The starting design was a 69-residue helical minibinder, modelled against a Suppressor of fused-like domain-containing protein from a Candidatus Helarchaeota archaeon.

Target sequence: MGPLNGIILSIVDEKGPHPQFWYPNFASFAEIYNSAVKSFSIMIGEKTYREKSPRELTCFGILPFPDVKSIGFIHFFGTEDIRTPKKMEGDLPSTITLLFPESYRDEVCKKSPKLHQFLERESKDLWSSLQNDNSSSDILSEFYHKIEKYFDNL

Starting binder: MSARAIALLVLWLIAEGVSREQILQVFARLDRANPEVFASPEHRRDMRRRFRAKGHEDIYEEYIALRDA

The two are predicted to dock like this:
Amino acid sequence: MGPLNGIILSIVDEKGPHPQFWYPNFASFAEIYNSAVKSFSIMIGEKTYREKSPRELTCFGILPFPDVKSIGFIHFFGTEDIRTPKKMEGDLPSTITLLFPESYRDEVCKKSPKLHQFLERESKDLWSSLQNDNSSSDILSEFYHKIEKYFDNL
Amino acid sequence: MSARAIALLVLWLIAEGVSREQILQVFARLDRANPEVFASPEHRRDMRRRFRAKGHEDIYEEYIALRDA
């Protein structure tokens, strides 16, 4: 059994925050929705995050998700809005949330700089692939297992 | 991040009841990463429009006043 309980990819649009993709079907939609909303709270307050490029803000946070019995690593970035094909100012606030068992808290904290690096490299290509719609479930599954392998080898 | 994305995020936080002080801090974080969006007159006009449409122009203007001081 790998280290992940699940992953959730979420956006904020005019209707507010909501999940776009998740894998596997590890919880009810209500629980997944609430987790997506909570993921955007990493922008509030004095949470620790890593120094970033002055021109591109990519940040991460670690939050408990007790409703899904998880500790979550949350990567925040901007991603293209598939409903607005124009490229100029067409991004949305977005998160990739990696849910680990609660017992992994210390290990997730220790590995968080490398997880952030990995997601910084992978996030935009992942979203672009998913929006092509050719094999979204296969893309999510492959990414999920790629993260598990990466995490285990850190 | 674009002015649109920044406004969507911040307006949602305001609607959720995040304090005015915390909103100013969120603006500061987003500004540090996206200074052109908070500096350019064109982007500022767009941001004002978006915040005005939701009745929150005053907090955006408060942040800009702090930035420019």

The binder's first helix lay across a largely nonpolar surface, with Ala5, Leu8 and Leu9 around the target's Pro93, and Trp12 and Leu13 reaching toward the target's Phe40 and Ile44. Near the start of the chain, Ser2 hydrogen-bonded to the target's Asp91 and Arg4 formed salt bridges with its Glu14 and Asp81. The second helix brought Arg29 and Leu30 against the target's Met43.

All structures and binding calls here came from prediction rather than measurement. Each candidate carried swaps in the binder and was compared with the reference, the best design up to that point.

## Candidate 1: W12Y and L13F

In the first helix, Trp12 touched the target's Pro17, Val37 and Phe40, and Leu13 its Ile44. With W12Y and L13F together, predicted affinity improved, and this candidate became the reference. Tyr12 kept only Pro17, while Phe13 spread across Phe40, Met43 and Ile44. A flat nonpolar ring plausibly suited that patch, though neither swap could be credited alone.

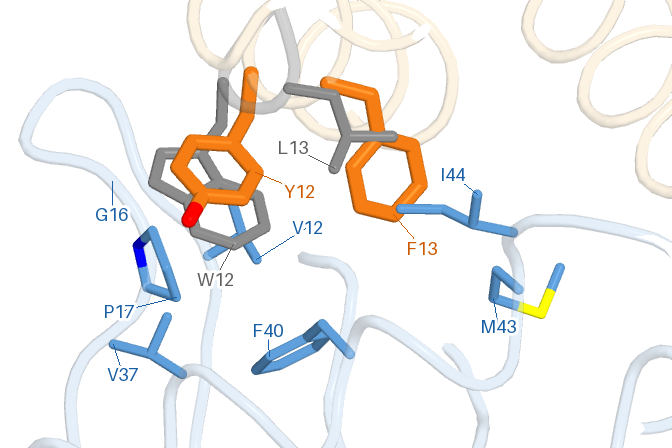
W12Y and L13F near the target's Pro17, Phe40, Met43 and Ile44, with old side chains gray, new ones orange and target residues blue. Only one of the repeated predictions is pictured each time, with dashes for its possible hydrogen bonds; a bond that most other predictions lack is treated as absent in the text.

## Candidate 2: L9E and F13Y

Leu9 rested against the target's Phe76 and Pro93, and Phe13 against its Phe40, Met43 and Ile44. For the variant with L9E and F13Y, we would expect binding far weaker than the reference's. No reliable bound structure emerged. Both swaps put polar groups on nonpolar surfaces, and the glutamate's charge was probably the harder to accommodate.

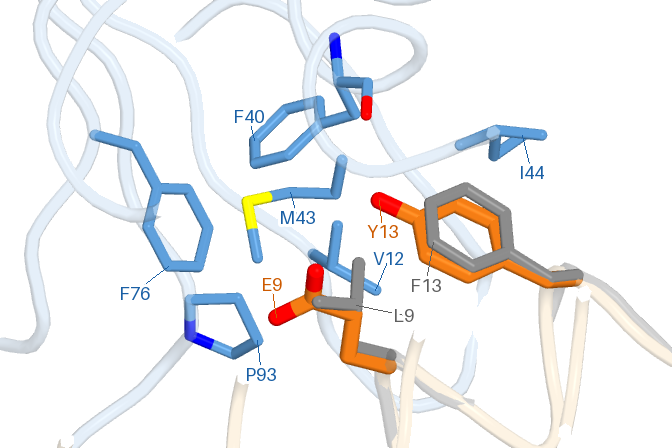
L9E and F13Y laid onto the reference's pose, near the target's Phe40, Met43, Phe76 and Pro93.

## Candidate 3: R4E

Arg4, early in the first helix, paired with the target's Glu14 and touched its Glu89. By the model's reckoning, R4E made a far weaker binder, whose position on the target was uncertain. Reversing the charge presumably replaced attraction with repulsion in this acidic neighbourhood.

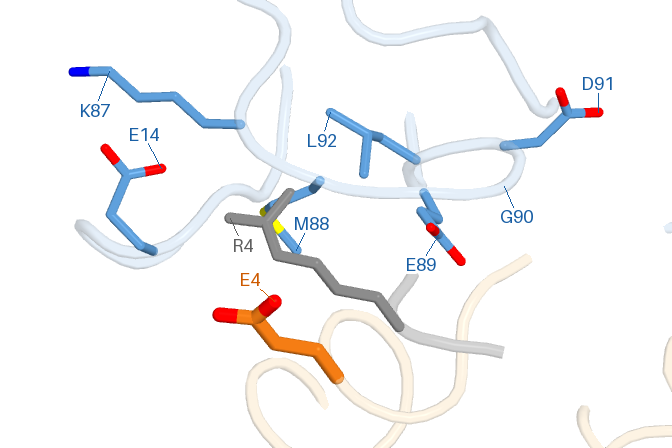
R4E near the target's Glu14, Glu89 and Asp91.

## Candidate 4: Q22N

Gln22, in the second helix, only grazed the target's Ile44 and Gly45. With Q22N, predicted binding stayed about level, and the reference was retained. Asn22 still brushed Ile44, so shortening this peripheral amide apparently mattered little.

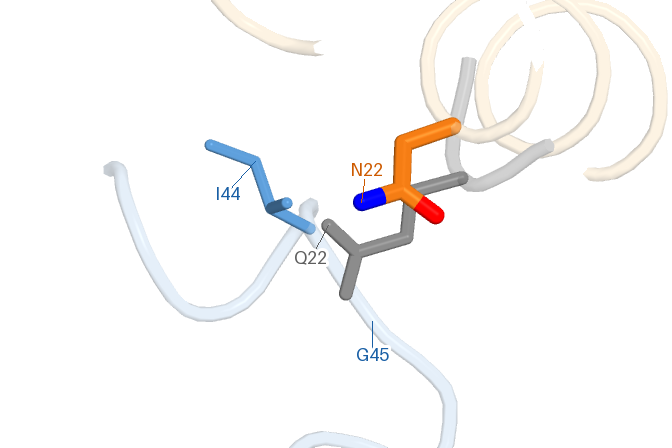
Q22N beside the target's Ile44 and Gly45.

## Candidate 5: L9D

This swap returned to Leu9 and its contacts with the target's Phe76 and Pro93. For the L9D variant, computed affinity declined steeply, and the model found no dependable placement. As with glutamate, the likely cost was stripping water from a carboxylate against a surface that offered no hydrogen bonds in exchange.

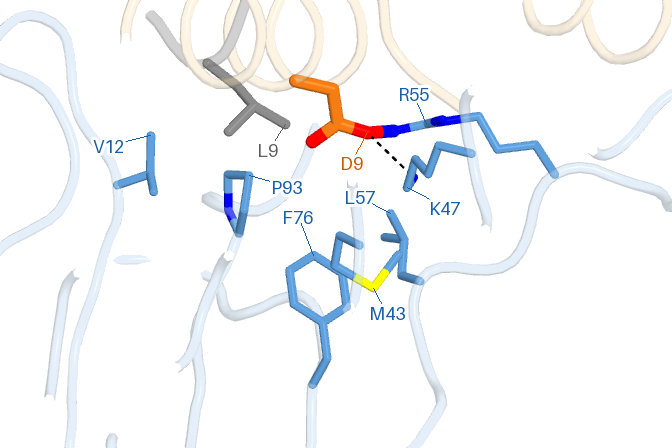
L9D near the target's Leu57, Phe76 and Pro93.

## Candidate 6: F13Y

Here Phe13, lying on the target's Phe40, Met43 and Ile44, was changed alone. For F13Y, we would expect binding weaker than the reference's. Tyr13 kept those neighbours and added a hydrogen bond to the Phe40 backbone, which perhaps failed to repay the removal of water from its hydroxyl. The loss was milder than in candidate 2, suggesting that L9E had done additional harm there.

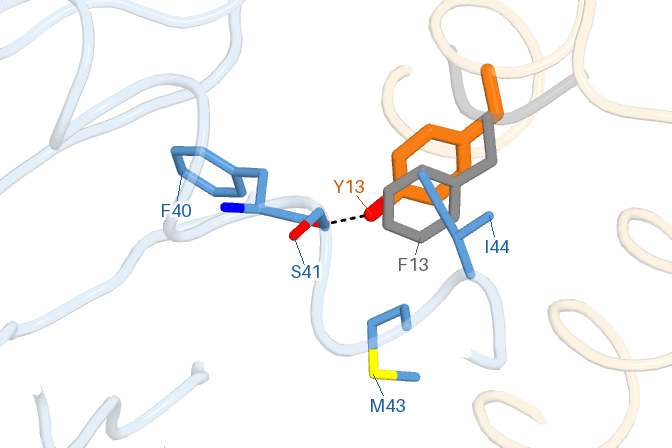
F13Y against the target's Phe40, Met43 and Ile44.

## Candidate 7: R4N

R4N put a neutral amide in place of the arginine that met the target's Glu14 and Glu89. The model judged this variant a weaker binder than the reference. Asn4 hydrogen-bonded to the backbone of the target's Asp91, apparently an incomplete substitute for the salt bridge.

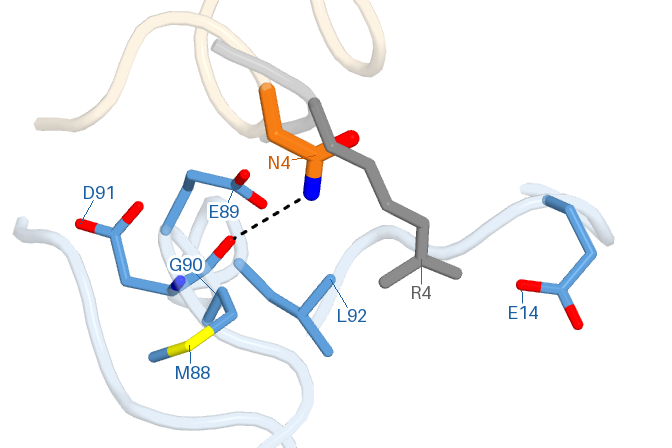
R4N near the target's Glu14, Glu89 and Asp91.

## Candidate 8: A5L and V26P

Ala5 nestled against the target's Asp91, Leu92 and Pro93, while Val26, in the second helix, lightly touched its Met43 and Ile44. With A5L and V26P, predicted binding went down sharply, leaving no trustworthy complex. Leucine may have crowded a close fit, and proline, lacking a backbone NH, may have disrupted its helix. Either could have been responsible.

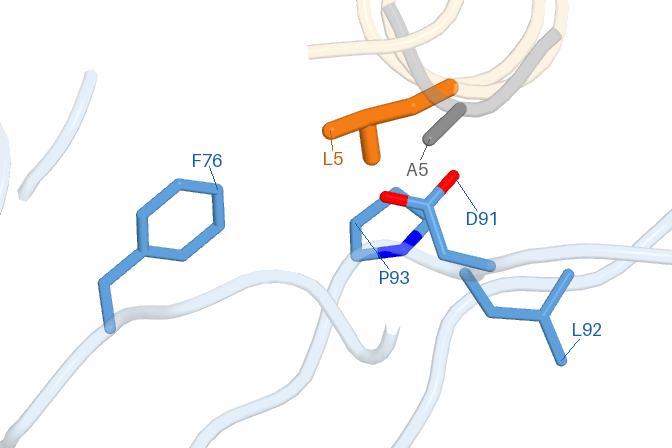
A5L laid onto the reference's pose, near the target's Asp91, Leu92 and Pro93.

## Candidate 9: R4T

R4T exchanged Arg4, the partner of the target's Glu14, for a short, branched residue. Predicted affinity fell a long way. Thr4 touched the target's Met88 instead, and the binder's Leu8 lost contact with Pro93. The missing charge probably mattered, and unlike asparagine, threonine supplied no replacement hydrogen bond.

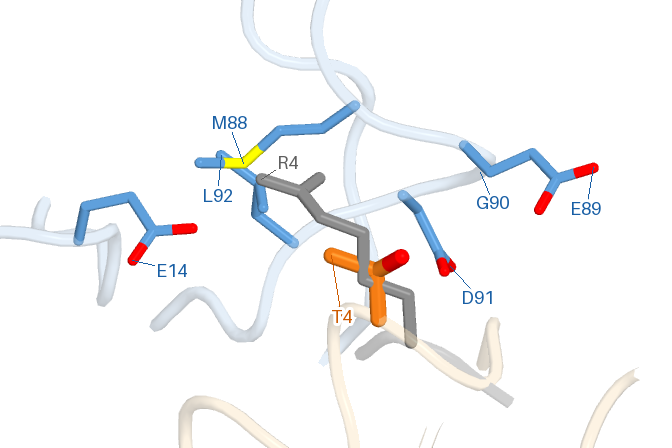
R4T near the target's Glu14, Met88 and Glu89.

## Candidate 10: R4P

R4P placed a rigid ring where Arg4 had reached the target's Glu14 and Glu89. We would expect this variant to bind far more weakly than the reference. Pro4 only skimmed Glu89, and Leu8 again left Pro93. The binder's Ser2 gained a hydrogen bond to the Glu89 backbone and Tyr12 met the target's Gly16, but these seemingly could not offset the salt bridge lost in every swap here.

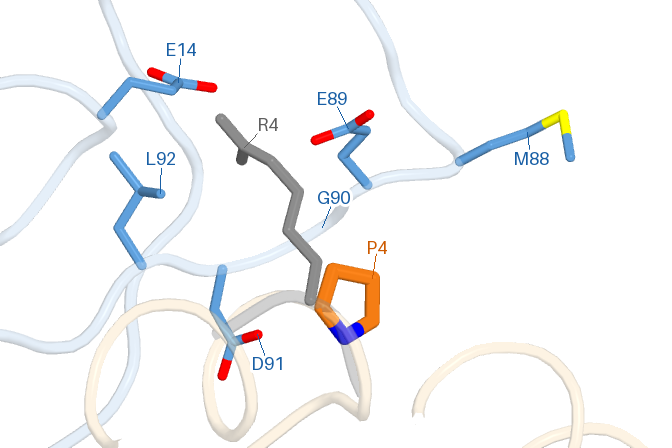
R4P near the target's Glu14 and Glu89.

## Candidate 11: R50L

Arg50, in the fourth helix, had no persistent contact with the target. By the model's reckoning, R50L nevertheless gave a weaker binder. Leu50 also stayed clear of the target, so the contacts did not explain the result. An effect on the binder's own fold or overall charge was possible.

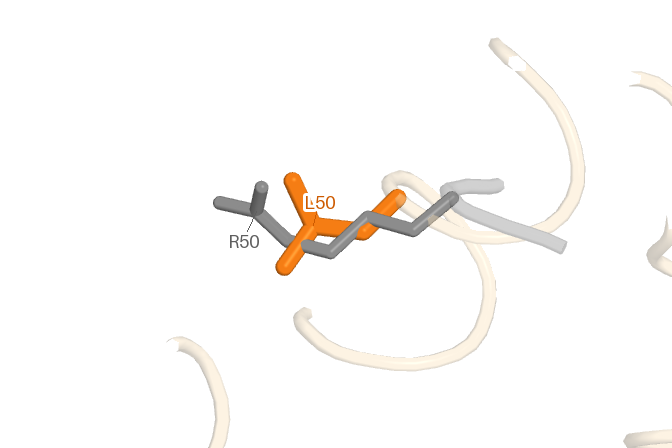
R50L, with no target residue close enough to be drawn.

## Candidate 12: L8N

Leu8, in the first helix, lay against the target's Asp13, Glu14 and Pro93. With L8N, computed binding dropped heavily, and the docking became unreliable. Despite its acidic neighbours, leucine probably contributed nonpolar contact and helix stability, both of which asparagine provides poorly.

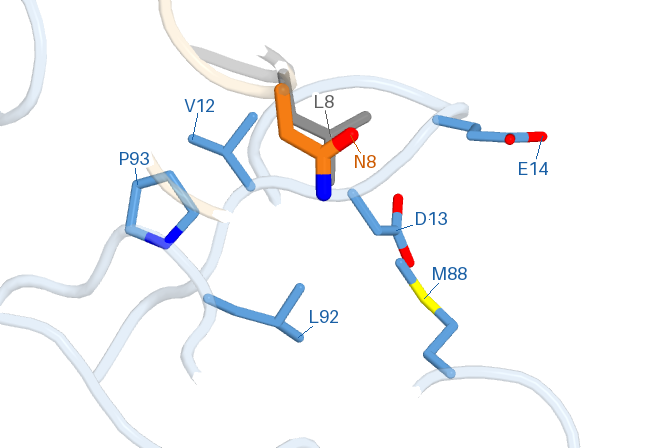
L8N near the target's Asp13, Glu14 and Pro93.

## Candidate 13: A33P

Ala33, in the loop after the second helix, made no lasting contact with the target. For the A33P variant, predicted affinity improved, making it the new reference. Pro33 settled against the target's Arg55, Glu56 and Leu57. The binder's Ser2 also engaged Met88 and Glu89, while Leu8 released Pro93 and Leu30 released Met43. Proline may have both stiffened the binder's loop and offered a compact surface to the target's.

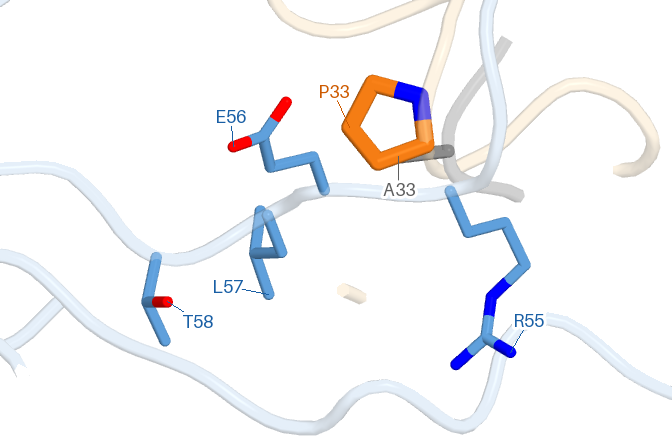
A33P beside the target's Arg55, Glu56 and Leu57.

## Candidate 14: A5V

A5V slightly enlarged Ala5, which sat against the target's Asp91, Leu92 and Pro93. We would expect binding far weaker than the reference's, and the model could not settle on a credible arrangement. Together with the earlier leucine variant, this suggested room for little more than a methyl group, although valine also suits helices less well.

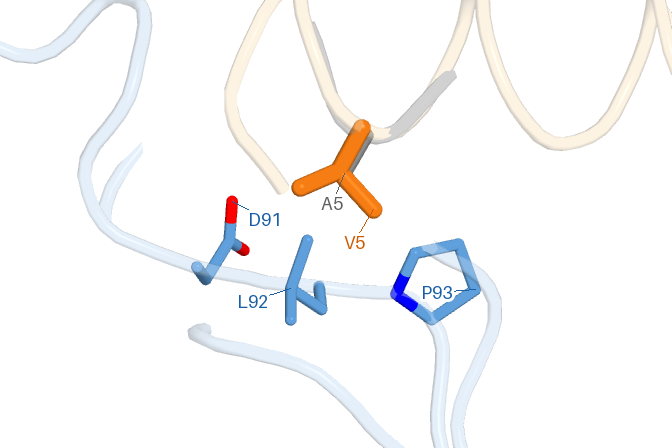
A5V laid onto the reference's pose, near the target's Asp91, Leu92 and Pro93.

## Candidate 15: Q25A

Gln25, in the second helix, touched the target's Lys47 and hydrogen-bonded to its backbone. The model rated Q25A a stronger binder, and it became the reference. Ala25 met the target's Thr48, while the fifth helix engaged Tyr49 through Tyr63 and a backbone hydrogen bond from Leu66. Ser2 gave up Met88 and Glu89. The smaller side chain plausibly let this target loop approach more closely.

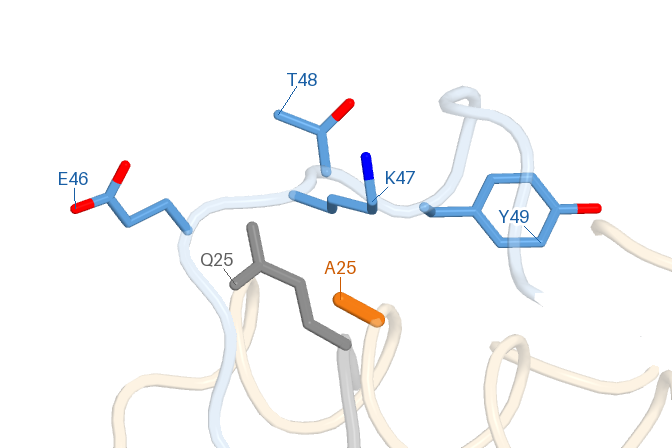
Q25A near the target's Lys47, Thr48 and Tyr49.

## Candidate 16: L24I and V26S

In the second helix, Leu24 brushed the target's Tyr49, and Val26 its Met43 and Ile44. With L24I and V26S, predicted binding went down greatly. Ile24 had no stable partner, while Ser26 hydrogen-bonded to the backbones of Met43 and Gly45. The binder's Leu9 gained Met43, Ala25 traded Thr48 for Gly45, and Arg29 lost Pro54 and its hydrogen bond to Glu56. The helix apparently shifted unfavourably, though the swaps' effects could not be separated.

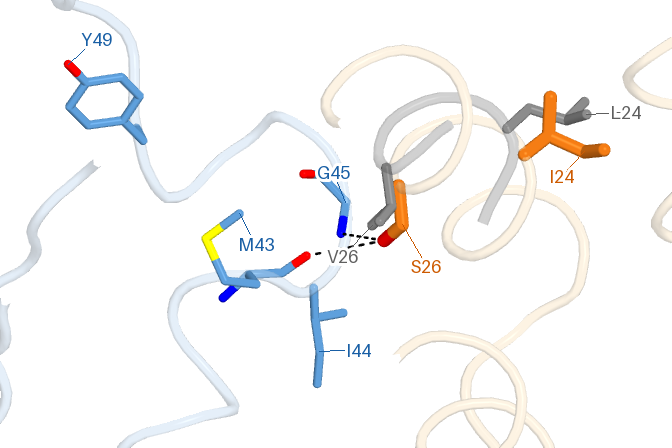
L24I and V26S near the target's Met43, Ile44, Gly45 and Tyr49.

## Candidate 17: R32V

Arg32, closing the second helix, ran along the target's Lys52 through Arg55 and hydrogen-bonded to the Ser53 backbone, despite the nearby positive charges. For R32V, computed affinity declined severely, with no convincing bound geometry. Valine's shorter reach and inability to form that bond probably outweighed any relief from repulsion.

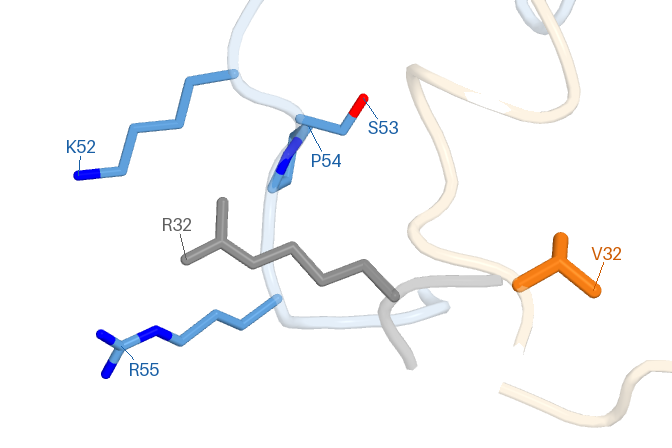
R32V laid onto the reference's pose, near the target's Lys52, Ser53, Pro54 and Arg55.

## What the target favoured

The best design was candidate 15, carrying W12Y, L13F, Q25A and A33P. It was predicted to bind far better than the starting design, with a confidently modelled interface.

Final binder: MSARAIALLVLYFIAEGVSREQILAVFARLDRPNPEVFASPEHRRDMRRRFRAKGHEDIYEEYIALRDA

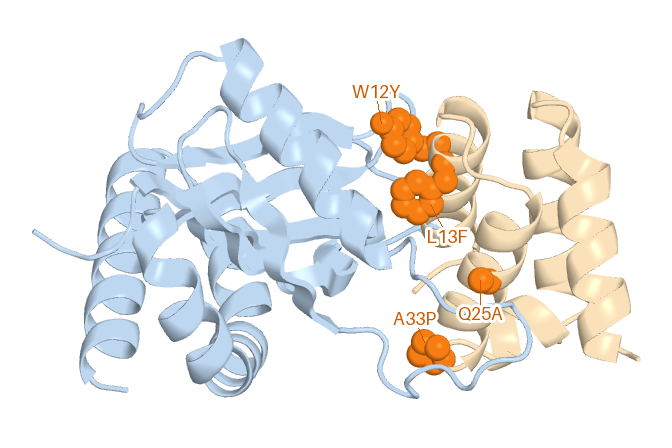
The whole final complex, with the target pale blue, the binder pale orange and side chains that differ from the start shown as orange spheres.

Along the binder's first helix, the predictions favoured a positive Arg4 facing the target's Glu14, a small Ala5 against its Pro93, and nonpolar leucines at 8 and 9. Phenylalanine at 13 suited the target's Phe40, Met43 and Ile44, while Tyr12 beside it was tested only as part of a pair.

Further along, they favoured a small Ala25, a long, hydrogen-bonding Arg32 and a rigid Pro33 against the target's loop from Thr48 to Leu57. The binder's Arg29 also bonded to that loop's backbone, but was never varied.

The predictions argued against removing the charge at 4, adding bulk at 5, placing polar groups at 8, 9 or 13, and shortening 32. Even distant Arg50 was better retained. New hydrogen bonds alone were a poor guide, since several candidates gained them and lost predicted affinity, while Q25A surrendered its side-chain bond and came out ahead.